The target is the granaticin polyketide synthase acyl carrier protein.

Target sequence: MARLTLDGLRTILVACAGEDDGVDLSGDILDITFEELGYDSLALMESASRIERELGVALADGDINEELTPRVLLDLVNGAQAEAA

Starting nanobody, numbered sequentially along the chain: QVQLQESGGGVVGPGGSLRLACAFSGRTDSILQAAWFRQTPGEERDFVAAIIWRAGSTSYGDFVEGRFTITRDNAKNTVNLQMNFLKPEDTADYYCAARVRGSPYRVYTYWGQGTQVTVSS

Structure prediction before any mutation:
């Protein structure tokens, strides 16, 4: 499985929850926390579950919270993907 | 708890400009995002603009078309909306709103009372 890119993550986030008018996901969001982007922990966990299904990876529930940034989430996903391969 | 107070509304001719301000007080250290919405009677609120409090990243509703600019004044705990090239269809009540730490997903928890903008031909 190819690594998850920021554009891939944007696609999953939009698919899970649709677009939020208050947040421009197409912008430079790598270092903005999901909490600042308007997610709570439950909404983020929904997106994480989608990532696990689509990419065939396992993400520890304790590692996923709204204080993460997209950069950290991508690193977690891509690290898990490398181990599974 | 955060309180929001709008100001700067008024009457202007087409093509004119107005600058709205939203003053924040209370637990302003909890603010994650500020936004402007507008509403005409009998219609749902339309998203106008938002700014991420810490990072300064912005987003705008499609109808803005580059005419409005949201900014934050860090020293004064205010958020401003500069509105240029105003059209009669911009006539509405304008509300500022905030998402704070602990807000539910995609919910603006705190709202101002609104300020009227009227663009008359």

All the structures and outcomes described here are computed predictions, not measurements, and real binding may differ.

## Step 1: Positions 58, 59 and 99

The binder takes three mutations: threonine 58 to isoleucine, serine 59 to arginine and arginine 99 to glutamate. Thr58 has no lasting contact, Ser59 meets the target's Gly22 and Val23, and Arg99 forms a salt bridge with its Asp20.

After these mutations, the binder is predicted to bind far more loosely, and no reliable pose emerges. A glutamate facing Asp20 could be repelled, though the three effects cannot be separated.

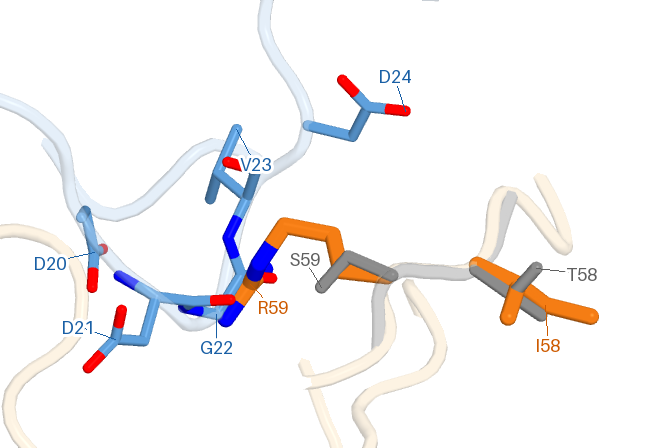
Serine 59 to arginine and threonine 58 to isoleucine, overlaid on the earlier pose, with old side chains gray, new ones orange and target Asp20 through Asp24 blue. Throughout, dashed lines are the polar contacts of just the one model drawn; only those that persist from model to model count as bonds in the text.

## Step 2: Position 54

Arginine 54 to lysine alters a salt bridge to target Glu36. The predicted call is no real change, so the starting design stays. Lys54 only grazes Glu36, suggesting that this bridge is dispensable here.

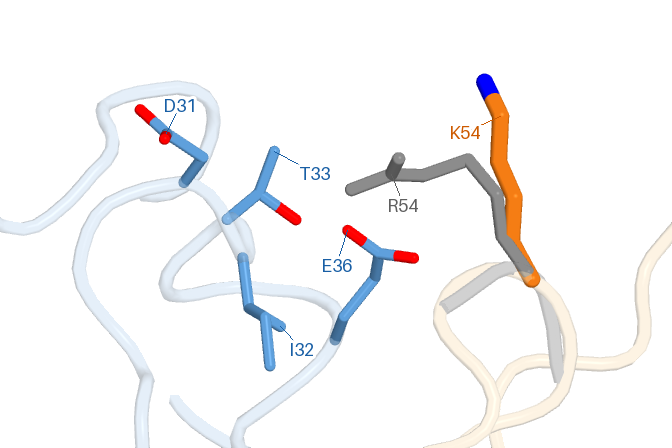
Arginine 54 to lysine, beside target Asp31, Ile32 and Glu36.

## Step 3: Position 55

Alanine 55 to tryptophan enlarges a residue resting on target Ile32. Predicted binding deteriorates sharply. The binder has no convincing placement, perhaps because the broad, rigid ring cannot fit where a methyl group does.

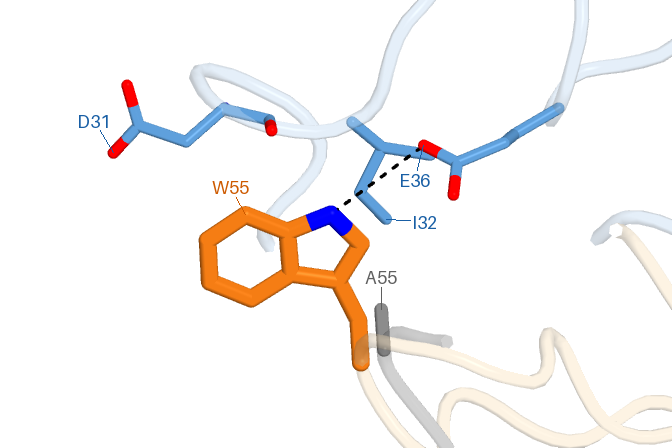
Alanine 55 to tryptophan, near target Asp31, Ile32 and Glu36.

## Step 4: Positions 52, 54 and 101

This step combines isoleucine 52 to leucine, arginine 54 to lysine and arginine 101 to glycine. Ile52 lies against target Ile32 and Glu36, while the arginines pair with Glu36 and Glu35 respectively.

Grafting these onto the running best leaves its modelled grip about unchanged, and they are not kept. Leu52 holds the same neighbors, but both salt bridges go, as does the one from binder Arg99. New hydrogen bonds from the binder's backbone to Glu36 may compensate.

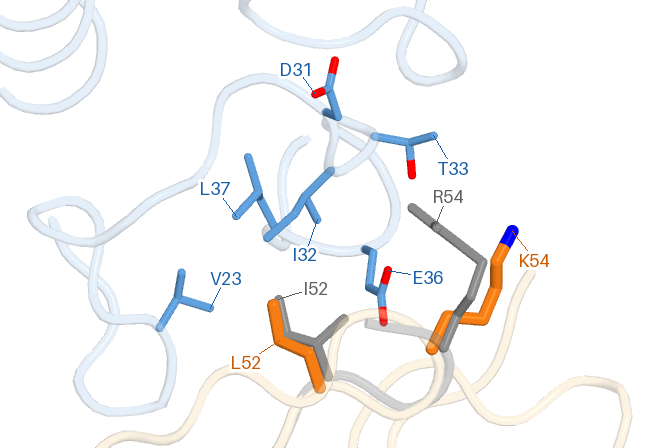
Isoleucine 52 to leucine and arginine 54 to lysine, with target Val23, Ile32 and Glu36.

## Step 5: Position 105

Tyrosine 105 to asparagine removes a ring lying against target Ala17, Gly38, Tyr39 and Ala43. Compared with the running best, it is predicted to preserve affinity, and tyrosine stays. Asn105 hydrogen-bonds to the Ala17 backbone and, through its own backbone, to target Asp40, which plausibly offsets the lost packing.

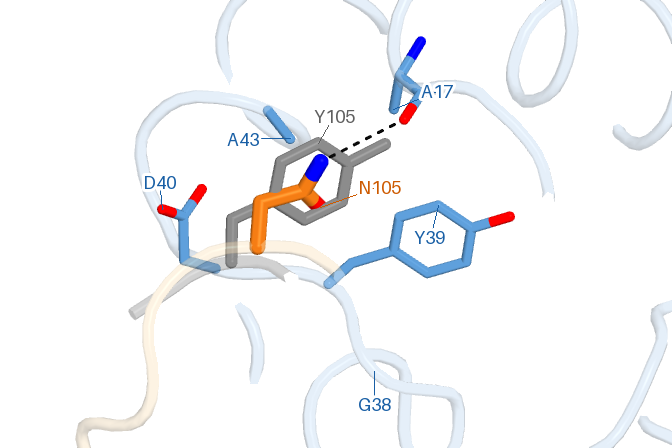
Tyrosine 105 to asparagine, among target Ala17, Tyr39 and Asp40.

## Step 6: Positions 55, 101 and 106

Next come alanine 55 to valine, arginine 101 to glycine and arginine 106 to phenylalanine. On the target, Ala55 touches Ile32, Arg101 pairs with Glu35, and Arg106 hydrogen-bonds to the backbone of Ala17 and Gly18.

Swap these in and the expected result is a much weaker binder, with no settled pose. A phenylalanine side chain cannot donate those hydrogen bonds, which makes it a suspect, although it is not tested alone.

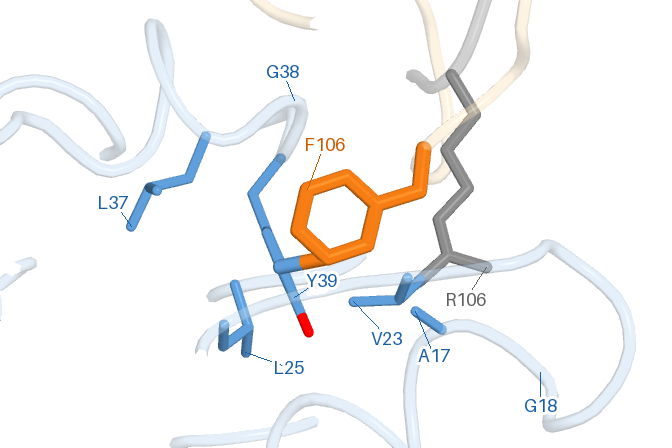
Arginine 106 to phenylalanine, near target Ala17, Gly18 and Gly38.

## Step 7: Position 105

Tyrosine 105 to phenylalanine takes the hydroxyl off the ring that meets target Ala17, Gly38, Tyr39 and Ala43. After this mutation, the binder is predicted to bind more tightly, and it becomes the running best.

Phe105 retains that packing, and its backbone gains a hydrogen bond to target Asp40. Elsewhere, binder Gln33 settles against target Gly22 as Ser59 loses its bond there. The plain ring may sit more comfortably on this patch in the present design.

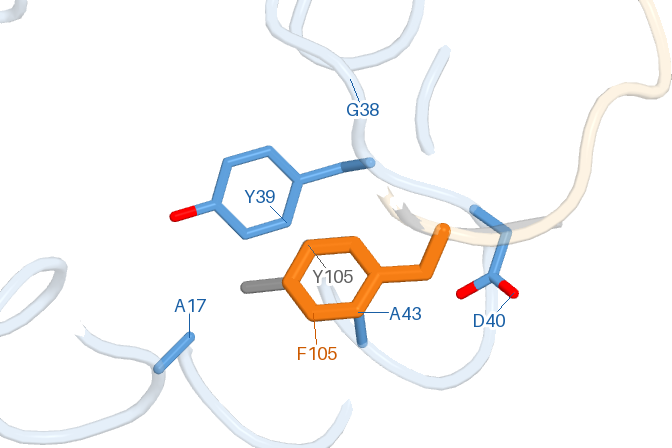
Tyrosine 105 to phenylalanine, with target Ala17, Tyr39, Asp40 and Ala43.

## Step 8: Position 99

Arginine 99 to leucine removes the charge paired with target Asp20. The prediction is reduced binding. Leu99 leans on target Gly38 instead, and the binder's Gln33 and Ala50 let go of Gly22. A nonpolar contact seems a poor substitute for charge pairing beside this acidic loop.

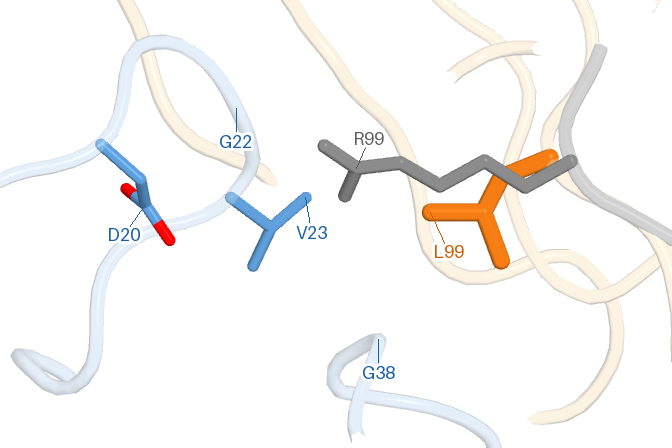
Arginine 99 to leucine, near target Asp20, Gly22 and Gly38.

## Step 9: Position 106

Arginine 106 to lysine changes a residue that now hydrogen-bonds to the target backbone at Ala17, Gly18, Glu19 and Gly38, and rests against Asp20. Computed binding deteriorates greatly.

Lys106 keeps only the bond to Ala17. Since the charge is the same, what probably matters is arginine's flat guanidinium group, which can reach several backbone carbonyls at once.

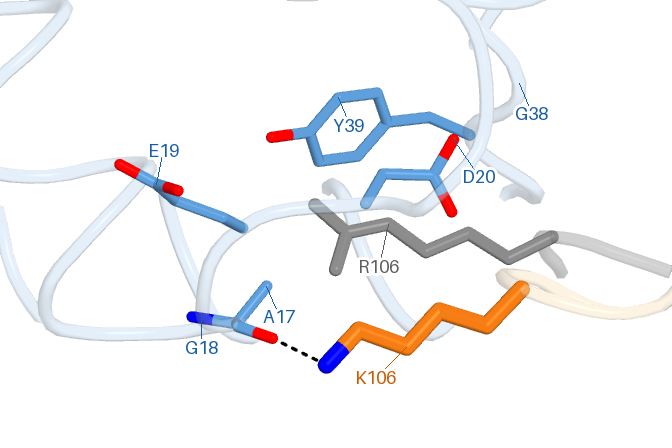
Arginine 106 to lysine, alongside target Ala17 through Asp20.

## Step 10: Position 55

Alanine 55 to lysine lengthens the side chain touching target Ile32. Adding it to the running best improves the predicted grip, and it is carried forward with Phe105.

Lys55 lies along both Asp31 and Ile32 of the target. Unlike tryptophan, a slim, flexible chain can presumably follow the surface, and its charge may suit the acidic surroundings, though no salt bridge appears.

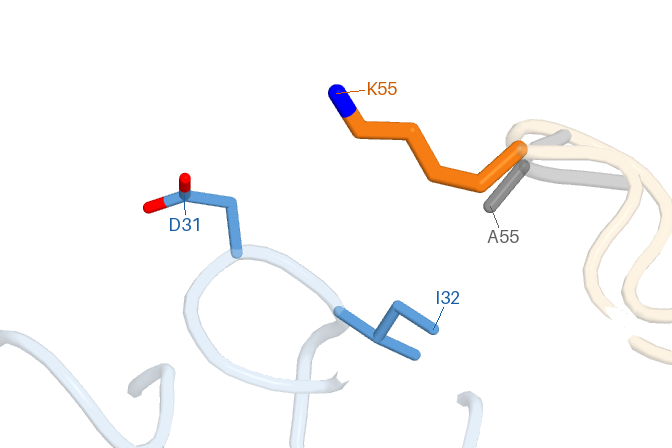
Alanine 55 to lysine, beside target Asp31 and Ile32.

## Step 11: Positions 59, 101 and 108

The mutations are serine 59 to glutamine, arginine 101 to asparagine and tyrosine 108 to valine. On the target, Ser59 now bonds to the Asp21 backbone and touches Val23, Arg101 pairs with Glu35, and Tyr108 brushes Gly22.

Together they are predicted to reduce affinity severely. With no trustworthy pose, the cause is uncertain, but crowding at position 59 is one possibility.

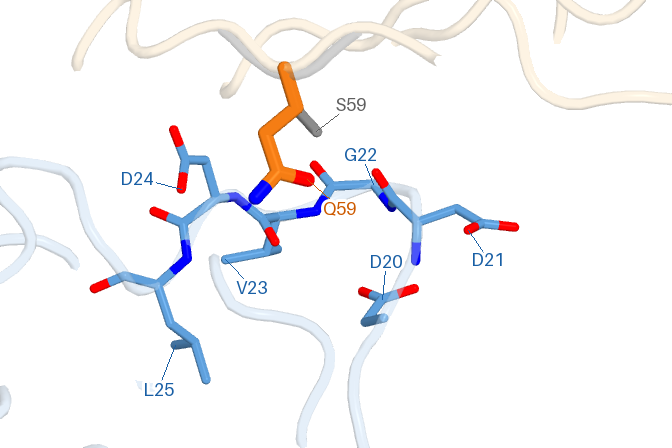
Serine 59 to glutamine, overlaid on the earlier pose beside target Asp20 through Leu25.

## Step 12: Positions 52, 54 and 99

Isoleucine 52 to valine joins arginine 54 to glutamine and arginine 99 to leucine. Ile52 contacts target Ile32 and Glu36, Arg54 holds Glu36 and the Asp31 backbone, and Arg99 pairs with Asp20.

With these swapped in, the binder ends up far weaker in the prediction. Val52 keeps its neighbors and adds target Val23, but both salt bridges vanish. Losing positive charge against so acidic a surface may account for much of the drop.

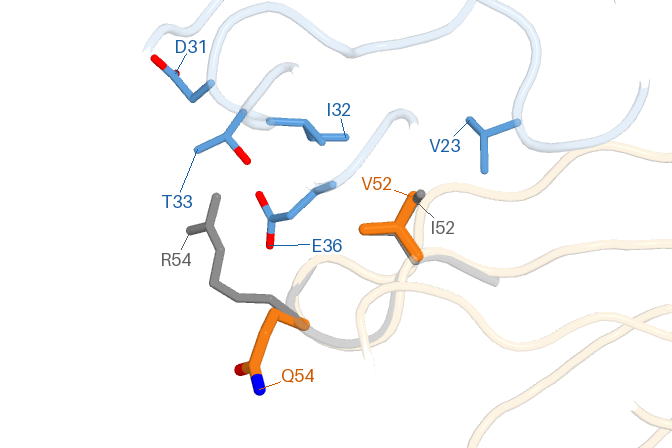
Isoleucine 52 to valine and arginine 54 to glutamine, with target Val23, Ile32 and Glu36.

## Step 13: Positions 57, 102 and 108

Serine 57 to aspartate, glycine 102 to asparagine and tyrosine 108 to glutamine all alter residues that only skim the target: Ser57 at Asp28 and Ile32, Gly102 at Glu35, and Tyr108 at Gly22.

Afterward, the binder is expected to bind much more loosely, and it finds no clear pose. Asp57 might repel target Asp28, or the binder's loop might need glycine's flexibility, but neither is isolated.

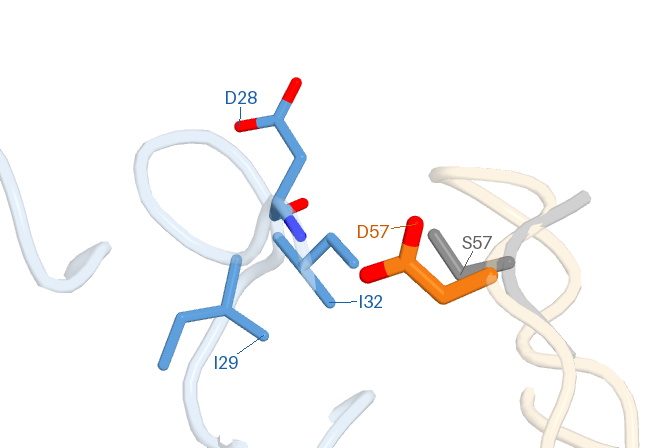
Serine 57 to aspartate, overlaid on the earlier pose near target Asp28, Ile29 and Ile32.

## Step 14: Position 108

Tyrosine 108 to tryptophan expands a ring that hardly reaches target Gly22. The predicted call is weaker binding. Trp108 does press against Gly22, while binder Ser59 shifts its hydrogen bond from the target's Asp21 backbone to that of Gly22. These contacts do not readily explain the loss.

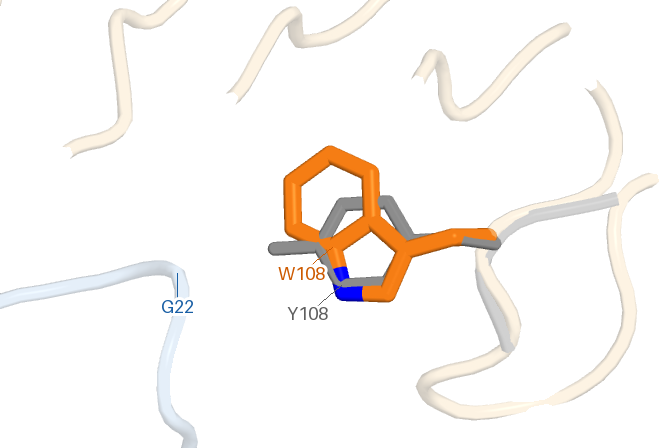
Tyrosine 108 to tryptophan, beside target Gly22.

## Step 15: Positions 54, 55 and 104

This step makes arginine 54 to lysine, lysine 55 to tyrosine and proline 104 to tyrosine. Arg54 holds target Asp31 and Glu36, Lys55 lies along Asp31 and Ile32, and Pro104 grazes Asp40.

Modelled binding deteriorates steeply. Tyr55 hydrogen-bonds to Glu36, but Lys54 loses arginine's bonds and Tyr104 gains little. A bulky ring at 55 or the loss of proline's stiffness could be responsible.

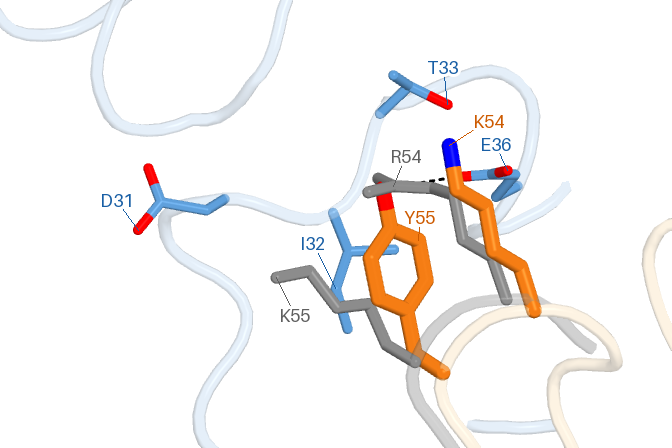
Lysine 55 to tyrosine and arginine 54 to lysine, near target Asp31, Ile32 and Glu36.

## Step 16: Position 103

Serine 103 to glycine trims a residue in the binder's CDR3 loop that has no persistent target contact. Placed on the running best, it loosens the predicted grip. Glycine makes no stable contact either, so the interface offers no explanation, though a floppier loop could cost more to order.

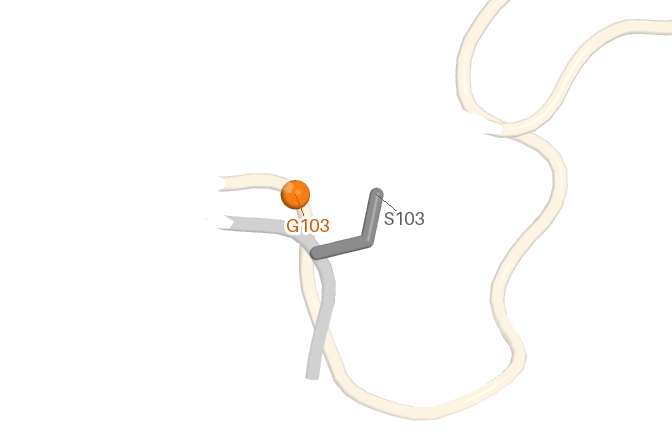
Serine 103 to glycine, with no target residue close enough to draw.

## Step 17: Position 59

Serine 59 to methionine replaces a small residue that bonds to the target's Asp21 backbone and touches Val23. It is predicted to lower affinity greatly relative to the running best.

Met59 rests on target Asp24 instead, while binder Phe47 loses Asp21 and Gln33 loses Gly22. The longer chain, lacking a hydroxyl, probably unseats this target loop.

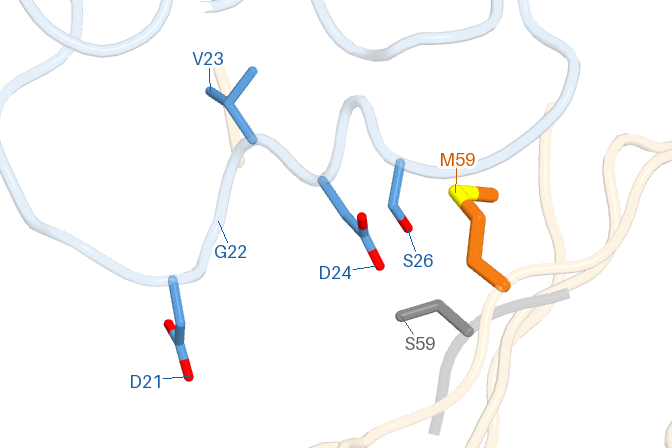
Serine 59 to methionine, alongside target Asp21 through Asp24.

## Step 18: Positions 57, 105 and 108

Serine 57 to leucine comes with phenylalanine 105 to tyrosine and tyrosine 108 to tryptophan. Ser57 skims target Asp28 and Ile32, Phe105 covers the patch around Ala17 and Tyr39, and Tyr108 brushes Gly22.

Swap these in and the result is a stronger predicted binder, the new running best. Leu57 nestles against target Val23, Gly27 and Ile32, Tyr105 against Tyr39, Asp40 and Ala43, and Trp108 against Gly22. Binder Gln33 now bonds to the target backbone at Val23 and Glu36.

Tyr105 and Trp108 each fare worse in single comparisons, so leucine's hydrophobic packing is a tempting explanation. It is never tested alone, however, and the mutations may depend on one another.

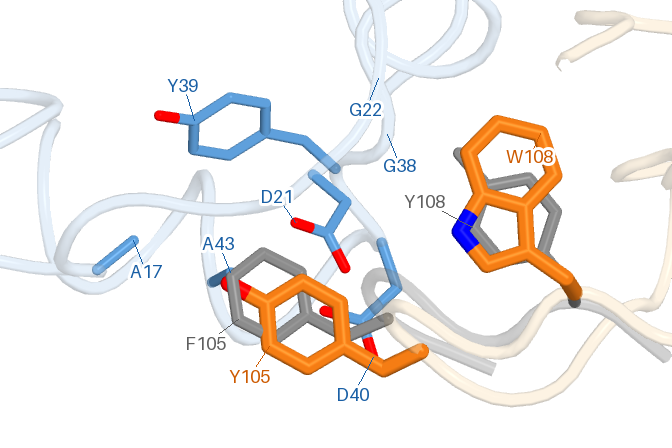
Phenylalanine 105 to tyrosine and tyrosine 108 to tryptophan, with target Gly22, Tyr39, Asp40 and Ala43.

## What the predictions favor

The design from step 18 is the best overall and is predicted to bind far better than the start. It carries Lys55, Leu57 and Trp108, with position 105 back at tyrosine.

Final sequence: QVQLQESGGGVVGPGGSLRLACAFSGRTDSILQAAWFRQTPGEERDFVAAIIWRKGLTSYGDFVEGRFTITRDNAKNTVNLQMNFLKPEDTADYYCAARVRGSPYRVWTYWGQGTQVTVSS

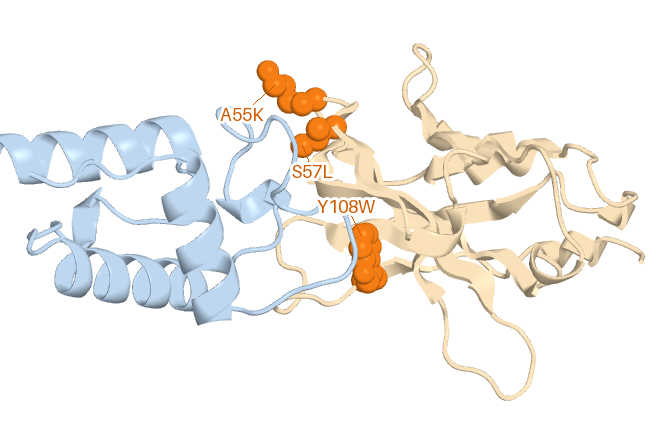
The whole final complex, with the target pale blue, the binder pale orange and side chains that differ from the start as orange spheres.

Against this acidic target, the predictions favor well-placed positive charge. The binder's Arg106 engages the target backbone from Ala17 to Glu19, a job lysine does poorly, and Arg99 pairs with target Asp20. The salt bridges from Arg54 and Arg101 look more negotiable, at least in the starting design. A small hydrogen-bonding serine at 59 suits the target loop from Asp21 to Asp24.

They also favor aliphatic side chains at binder positions 52 and 57, over target Val23 and Ile32, with a flexible lysine at 55. Position 105 accepts several residues, with phenylalanine ahead as a single mutation, while Trp108 is favored only in combination. The changes to avoid are replacing arginine at 99 or 106, bulky rings at 55, long side chains at 59 and glycine at 103.